Interviewer: What surface does this antibody Fv cover on Protein ImpC from Enterobacterales?

Designer: It spans parts of two helices and neighboring strands and loops, mixing hydrophobic and charged side chains. All structures and outcomes here are model predictions, untested by experiment.

Interviewer: The target is: MLRINVCFDASKKVPAKIQQALRAEIEKEILSNYERGVVSVGKGSSAEVSISGVDDDEKKVIMQKLEDIWQSDSWLP

The starting antibody is: VH: QVQLQESGPGLVKPSQTLSLTCSFSGFSLSTFGVGVGWIRQPSGKGLEWLAHITSLDNKFYNPSLKSRLTISKDTSKNQVSLKITSVTAADTAVYFCAHISYLKPGSTYWGQGTLVTVSS VL: DIQMTQSTSSLSASVGDRVTITCRASQSVRYKLNWYQQKPGKAVKLLIYYISLLASGVPSRFSGSGSGTDYTLTISSLQQEDFATYFCQQDLSYRWTFGQGTKLEIK

Modelled complex:
Amino acid sequence: MLRINVCFDASKKVPAKIQQALRAEIEKEILSNYERGVVSVGKGSSAEVSISGVDDDEKKVIMQKLEDIWQSDSWLP
Amino acid sequence: QVQLQESGPGLVKPSQTLSLTCSFSGFSLSTFGVGVGWIRQPSGKGLEWLAHITSLDNKFYNPSLKSRLTISKDTSKNQVSLKITSVTAADTAVYFCAHISYLKPGSTYWGQGTLVTVSS
Amino acid sequence: DIQMTQSTSSLSASVGDRVTITCRASQSVRYKLNWYQQKPGKAVKLLIYYISLLASGVPSRFSGSGSGTDYTLTISSLQQEDFATYFCQQDLSYRWTFGQGTKLEIK
């Protein structure tokens, strides 16, 4: 089961509607290709992304898709 | 602590290639969601973005300069390089490198800049 | 390409003044609008990100606002250390563009 965690640095505010929109975009563009998967978007002690439940080659594909989402403007509210 | 420092030739003759190196510490380009960008500022003028490179080796260039720019990284050395071909006096500027994080908006950490003068 | 315009190239003001610096985008940059401060001989400093959010360590006298294509940076009570050049910047769609800068000078 694919798991994607996106963690923003808790010392910086990121508006909730941006976090919700990012989660929705990841569900649409990435999780839709998997039978079972979960994504969480929130704040933590440091900014990080973690991907589990897939092999290293698939992780690289998903990381590239995440970077494409960050570089895109189509999902921003 | 994140720190970046630019190094360059100081003086370059017209038509030559300008080579710049950004050496950094406090982060690694093996880490997802980070990158390094290059910005320049001609004397008394504004900031102009040139290029950036990400940890995934994706490269982005200012389209007005793209044919003359090459950005690259050496992850093991914590270095990012920029080359600008066929320089003219218009390329005289202070050159900055900056840390990019796609998980933290904006560019918090910049180098102090290095002056490059194009003169015969 | 999204063009950022700061129509005022320099402003004169006194300590204690309220100062507003404006920036216009050629199209909406959504939330990807940042403000930077530059002083001679110093590293460029991020002040505001996502239009209105203060970067770490930035005094509360700085604020940002705006929507659509019009954005502002406000300094509510100008201090001696605030005399600098201020740039707006968009980081949308793989390309960064900066405004031309507004230099804030002592009157």

Numbering runs sequentially along each chain, and residues without a heavy-chain or light-chain label are the target's. What happens with heavy-chain N58D plus light-chain Y31F and L53I?

Designer: Heavy-chain Asn58 hydrogen-bonds to Gln64 and Glu67. Light-chain Tyr31 bonds to Lys17 and touches Ile18 and Pro77, while light-chain Leu53 meets Lys13. The predicted effect is strongly negative, with no reliable pose. Aspartate may repel Glu67, though this mutant cannot separate the substitutions.

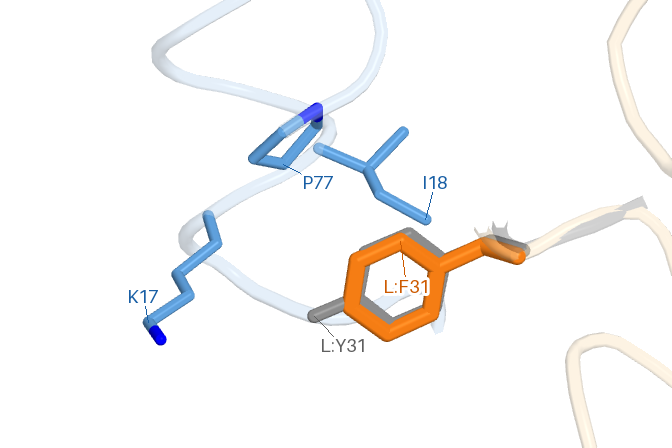
Light-chain Y31F is shown with Lys17, Ile18 and Pro77, the old side chain gray, the new orange and target residues blue. Dashes in these pictures mark polar contacts in a single prediction; some don't hold up in repeat predictions, and the text doesn't count them.

Interviewer: And light-chain R30D?

Designer: The arginine hydrogen-bonds to the backbone of Asp73 and Leu76. Predicted binding is greatly reduced, and placement becomes uncertain. Aspartate cannot donate those bonds and probably repels Asp73.

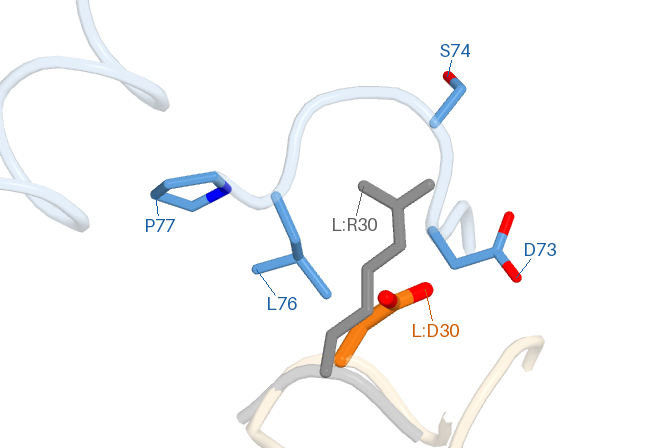
Light-chain R30D is overlaid on the earlier pose beside Asp73 and Leu76.

Interviewer: What about heavy-chain S101H with light-chain V29Y and K32Y?

Designer: Only the lysine has a steady contact, with Leu76. The combination is computed to be favorable and becomes the best design so far. Light-chain Tyr32 keeps that contact, heavy-chain His101 grazes Ala47, and light-chain Tyr29 finds no steady partner. Elsewhere some contacts go, while heavy-chain Ser107 and light-chain Ser56 gain hydrogen bonds to Lys12, so the loops may be settling differently.

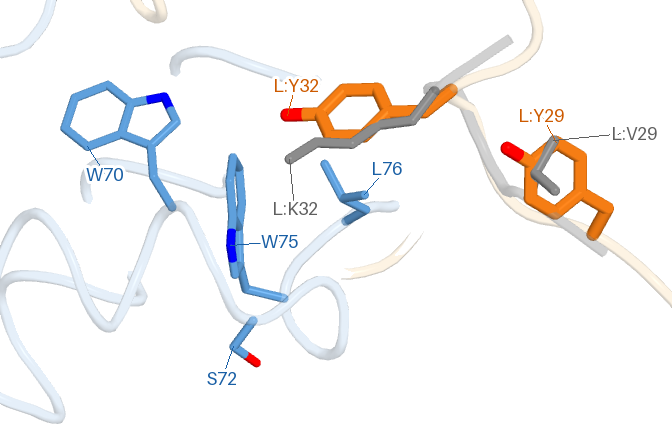
Light-chain K32Y and V29Y appear with Trp70, Trp75 and Leu76.

Interviewer: How does heavy-chain V34S fare?

Designer: The valine, in CDR-H1, has no steady target contact. Predicted binding is improved, and the substitution is kept. The serine has none either, but light-chain Ser93 gains a hydrogen bond to the Trp70 backbone, suggesting an indirect effect.

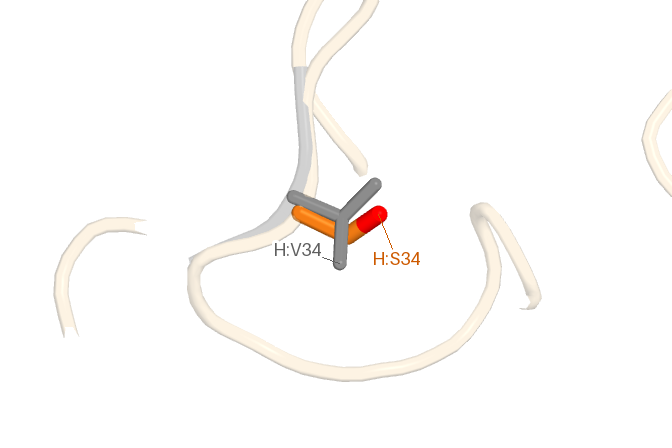
Heavy-chain V34S has no target residue near enough to draw.

Interviewer: And heavy-chain Y102D?

Designer: This CDR-H3 tyrosine hydrogen-bonds to Glu67 and Gln71 and lies against Trp70. Predicted binding is essentially unchanged, so the mutant is set aside. Aspartate retains only the Trp70 contact, suggesting those bonds are dispensable.

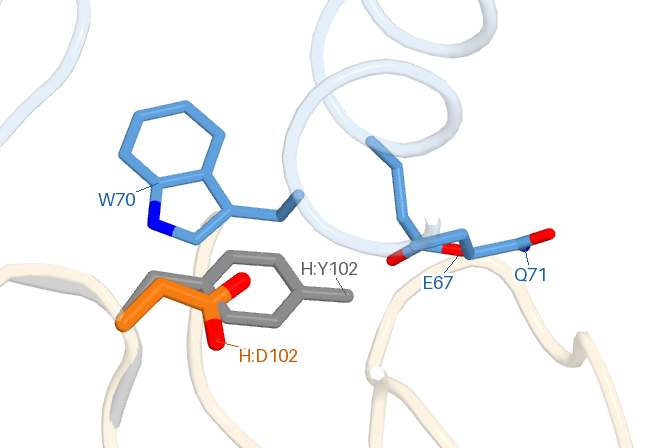
Heavy-chain Y102D is shown with Glu67, Trp70 and Gln71.

Interviewer: What about its neighbor, heavy-chain L103H?

Designer: The leucine nestles among Phe8, Ala47, Glu48 and Trp70, its backbone bonded to that of Asp9. The change is computed to be highly unfavorable. No dependable pose emerges; polar histidine probably fits this largely hydrophobic spot poorly.

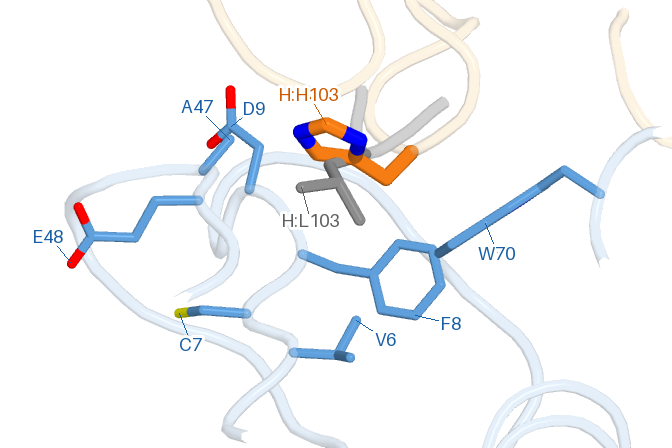
Heavy-chain L103H is overlaid on the earlier pose among Phe8, Ala47, Glu48 and Trp70.

Interviewer: Suppose heavy-chain F60N and P105V join light-chain Y32K?

Designer: The phenylalanine touches Gln71, the proline Lys12 and Val14, and the tyrosine now Ile18. The predicted effect is about neutral, and nothing is kept. Valine meets Phe8 and Val14, perhaps offsetting asparagine's faint contact with Gln71 and lysine's lack of a partner.

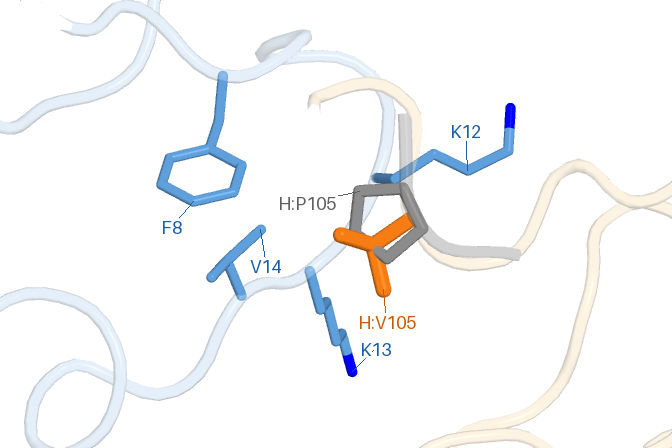
Heavy-chain P105V appears with Phe8, Lys12 and Val14.

Interviewer: And heavy-chain Y102N with light-chain Y32K and L53S?

Designer: The heavy-chain tyrosine contacts Glu67, Trp70 and Gln71, the light-chain tyrosine Ile18, and the leucine Lys13 and Pro15. Predicted binding stays about level, so the best design so far stands. Asparagine keeps Trp70, serine keeps Lys13, and lysine brushes Trp70 and Leu76. The lost contacts seem to matter little.

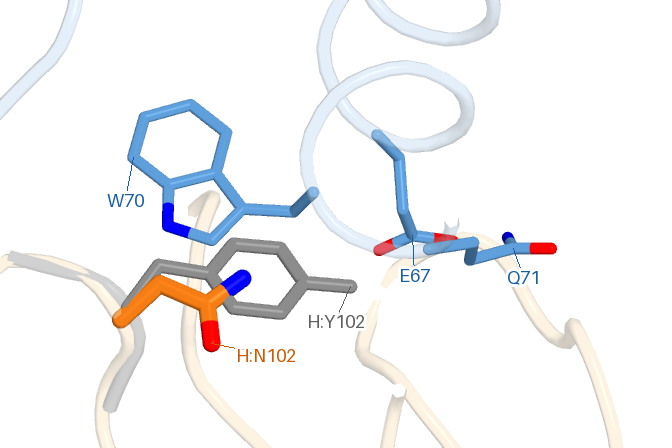
Heavy-chain Y102N is shown beside Glu67, Trp70 and Gln71.

Interviewer: What of heavy-chain F32S and L103Y with light-chain R95Q?

Designer: The phenylalanine covers Val49, Met63, Leu66, Glu67 and Trp70, the leucine sits by Phe8 and Trp70, and the arginine skims Gln71. Predicted binding is sharply reduced, leaving no trustworthy pose. Disturbing both hydrophobic contacts around Trp70 is a plausible cause.

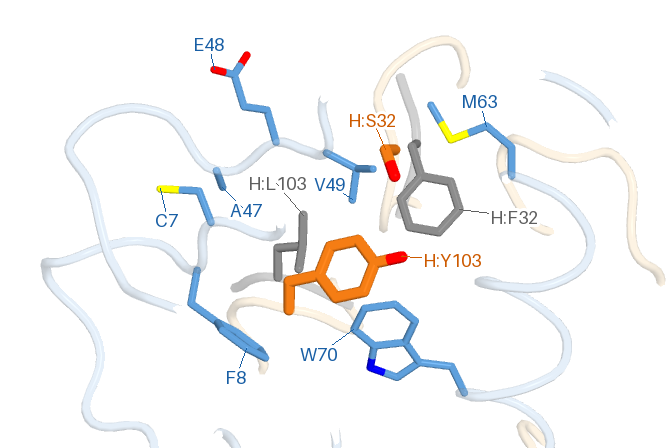
Heavy-chain L103Y and F32S are overlaid on the earlier pose near Phe8, Val49, Met63 and Trp70.

Interviewer: How about light-chain Y49L, S93H and R95Y?

Designer: The framework tyrosine bonds to the Lys13 backbone, the serine bonds to the Trp70 backbone, and the arginine just reaches Gln71. The predicted effect is very negative. The complex is too uncertain to interpret, though lost bonds or crowding in CDR-L3 could contribute.

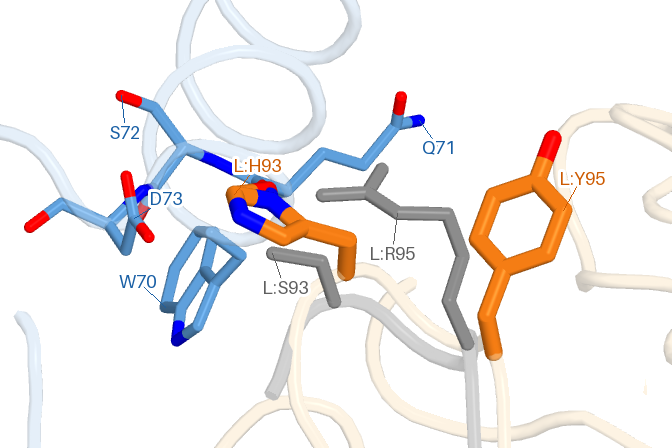
Light-chain S93H and R95Y appear with Trp70, Gln71 and Asp73.

Interviewer: And heavy-chain F32V alone?

Designer: The ring spans Val49 and the helix face from Met63 to Trp70. This mutant is computed to be strongly unfavorable. Valine reaches only Met63 and Trp70, so the patch apparently needs size as well as hydrophobicity.

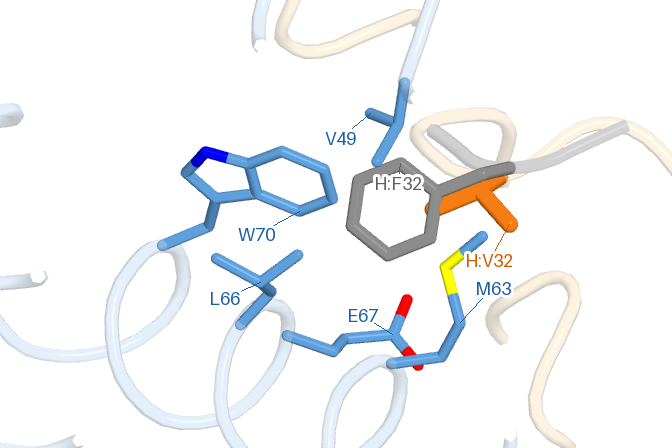
Heavy-chain F32V is shown with Val49, Met63, Leu66, Glu67 and Trp70.

Interviewer: What if heavy-chain Y102D comes with light-chain L92V and S93G?

Designer: The tyrosine bonds to Glu67 and Gln71, the leucine grazes Asp73, and the serine contacts Trp70 and Gln71. The predicted effect is positive, making this the best design so far. Aspartate touches Trp70, valine has no steady partner, and glycine skims Trp70 and Gln71. Light-chain Tyr94 gains Glu67 and Gln71, and light-chain Tyr32 gains Pro77. Since heavy-chain Y102D alone is neutral, the smaller CDR-L3 residues may help that loop settle, possibly together with it.

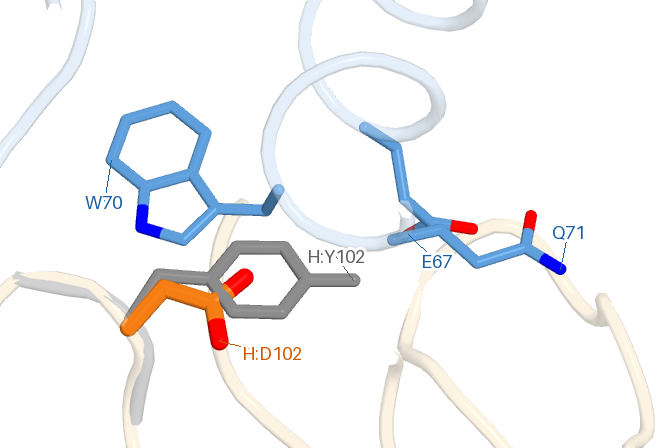
Heavy-chain Y102D appears beside Glu67, Trp70 and Gln71.

Interviewer: What does light-chain Y31T do?

Designer: The tyrosine now rests against Asp73. Predicted binding is much reduced. Threonine bonds to the Ser45 backbone and touches Ser46, while contacts with Asp9, Lys13 and Glu67 are lost elsewhere, suggesting that the antibody shifts.

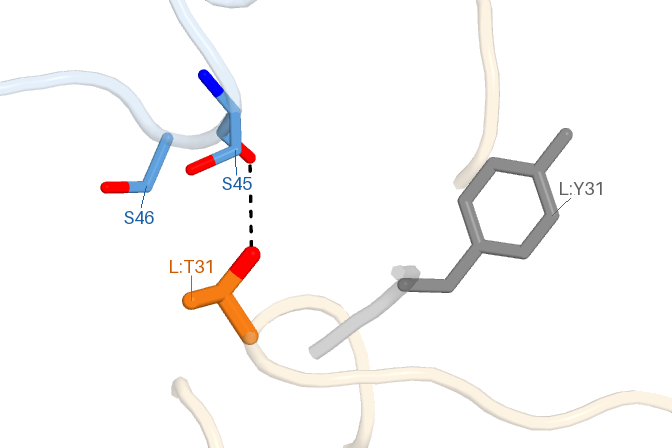
Light-chain Y31T is shown near Ser45 and Ser46, with the old binder overlaid on the new pose.

Interviewer: And heavy-chain N58I and K104H with light-chain Y32D?

Designer: The asparagine bonds to Gln64 and Glu67, the lysine touches Asp9 and Ala47, and the tyrosine meets Ile18 and Pro77. The set is computed to be very unfavorable, with no clear docking. Lost hydrogen bonds, less positive charge near Asp9, or an acid beside Ile18 could each matter.

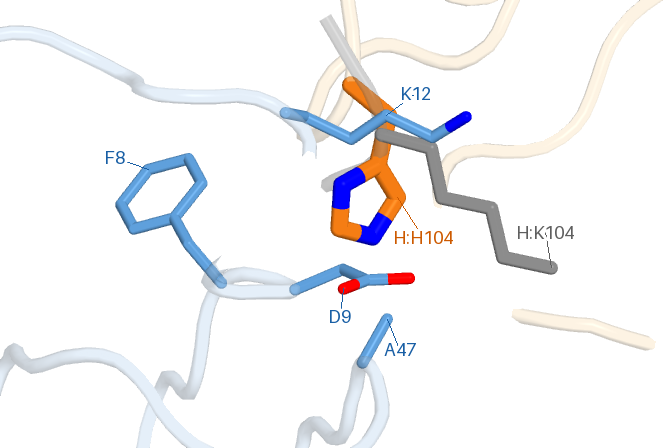
Heavy-chain K104H appears with Asp9, Lys12 and Ala47.

Interviewer: What about heavy-chain L56N and S107Y with light-chain G93V?

Designer: The leucine lies on Met63 and Glu67, the serine bonds to Lys12, and the glycine brushes Trp70 and Gln71. The predicted effect is heavily negative, and the pose is unresolved. Lost hydrophobic contact or added bulk may be responsible.

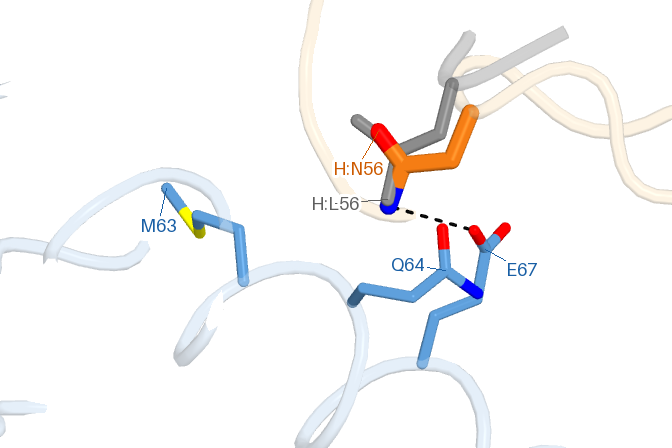
Heavy-chain L56N is shown with Met63, Gln64 and Glu67.

Interviewer: How do light-chain Y49F, Y50A and S56M fare?

Designer: Light-chain Tyr49 bonds to the Lys13 backbone, light-chain Tyr50 covers Val14, Pro15 and Ile18, and the serine grazes Lys12. Predicted binding is greatly reduced. Phenylalanine lacks the bonding hydroxyl and only skims Lys13, while alanine and methionine make no steady contact. Together they probably loosen this edge of the interface.

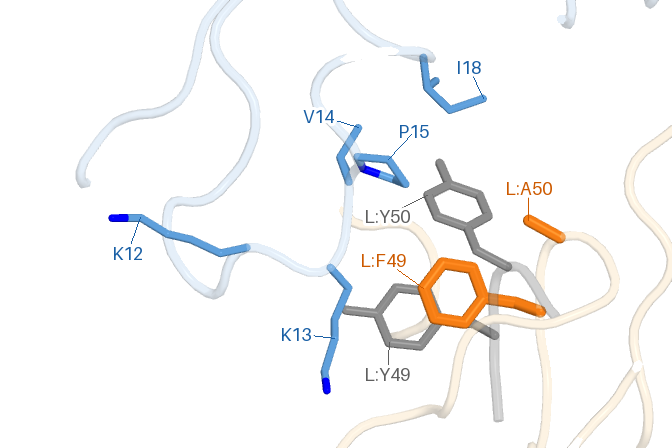
Light-chain Y50A and Y49F appear with Lys13, Val14, Pro15 and Ile18.

Interviewer: And heavy-chain N58D by itself?

Designer: The asparagine still bonds to Gln64 and Glu67. The substitution is computed to be highly unfavorable, yielding no credible pose. Aspartate is similar in size, so the likely cause is a negative charge replacing a hydrogen-bond donor beside Glu67.

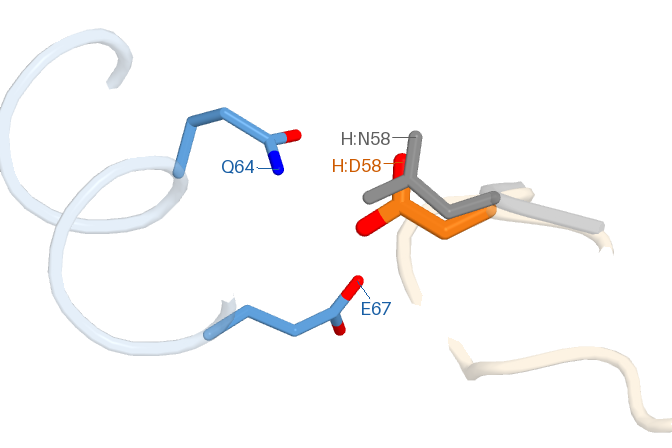
Heavy-chain N58D is overlaid on the earlier pose beside Gln64 and Glu67.

Interviewer: What about light-chain Y32L?

Designer: The tyrosine touches Ile18 and Pro77. Predicted binding is about unchanged, and tyrosine stays. Leucine meets Leu76 instead, and light-chain Arg30 gains a bond to the Pro77 backbone, so a ring seems optional here.

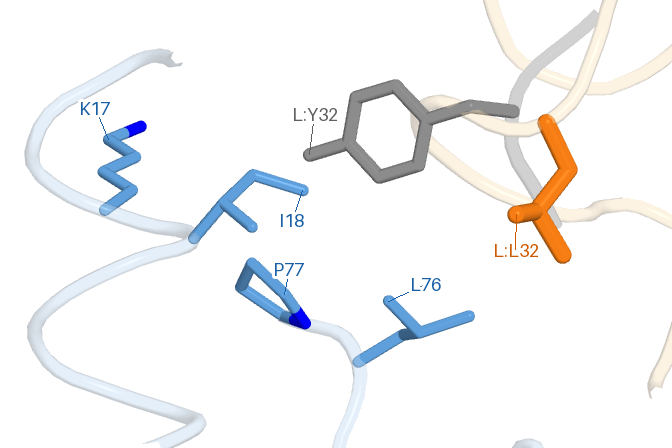
Light-chain Y32L is shown with Ile18, Leu76 and Pro77.

Interviewer: Which design is best overall?

Designer: The one carrying heavy-chain V34S, S101H and Y102D with light-chain V29Y, K32Y, L92V and S93G. Its predicted binding is greatly improved over the start, with a confidently modelled interface.

Its sequence is: VH: QVQLQESGPGLVKPSQTLSLTCSFSGFSLSTFGSGVGWIRQPSGKGLEWLAHITSLDNKFYNPSLKSRLTISKDTSKNQVSLKITSVTAADTAVYFCAHIHDLKPGSTYWGQGTLVTVSS VL: DIQMTQSTSSLSASVGDRVTITCRASQSYRYYLNWYQQKPGKAVKLLIYYISLLASGVPSRFSGSGSGTDYTLTISSLQQEDFATYFCQQDVGYRWTFGQGTKLEIK

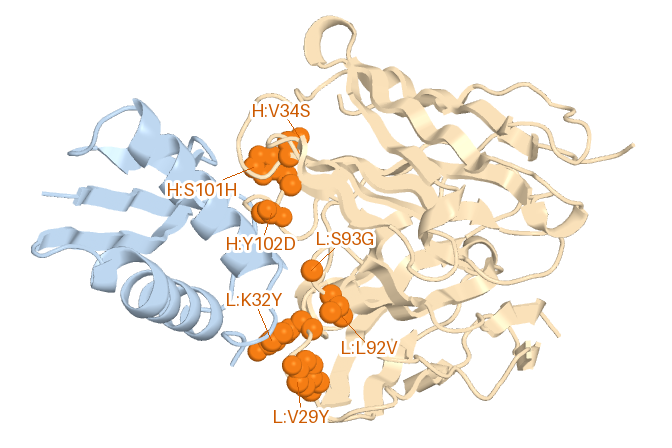
The final complex shows the target in pale blue and the binder in pale orange, with side chains changed from the start as orange spheres.

Interviewer: So what does this target want from a binder?

Designer: The predictions favor hydrophobic side chains around Trp70, namely the large ring of heavy-chain Phe32 and the aliphatic heavy-chain Leu103, plus a neutral hydrogen-bond donor, heavy-chain Asn58, facing Gln64 and Glu67. They favor basic light-chain Arg30 and aromatic light-chain Tyr31 along the Asp73 to Pro77 loop. Light-chain Tyr49 and Tyr50 also seem valuable, though that evidence comes from combined substitutions.

Heavy-chain position 102 and light-chain position 32 tolerate variety, and small residues at light-chain positions 92 and 93 are favored in combination. The predictions argue against acids facing Glu67 from heavy-chain position 58 or Asp73 from light-chain position 30, and against shrinking the hydrophobic anchors or making them polar.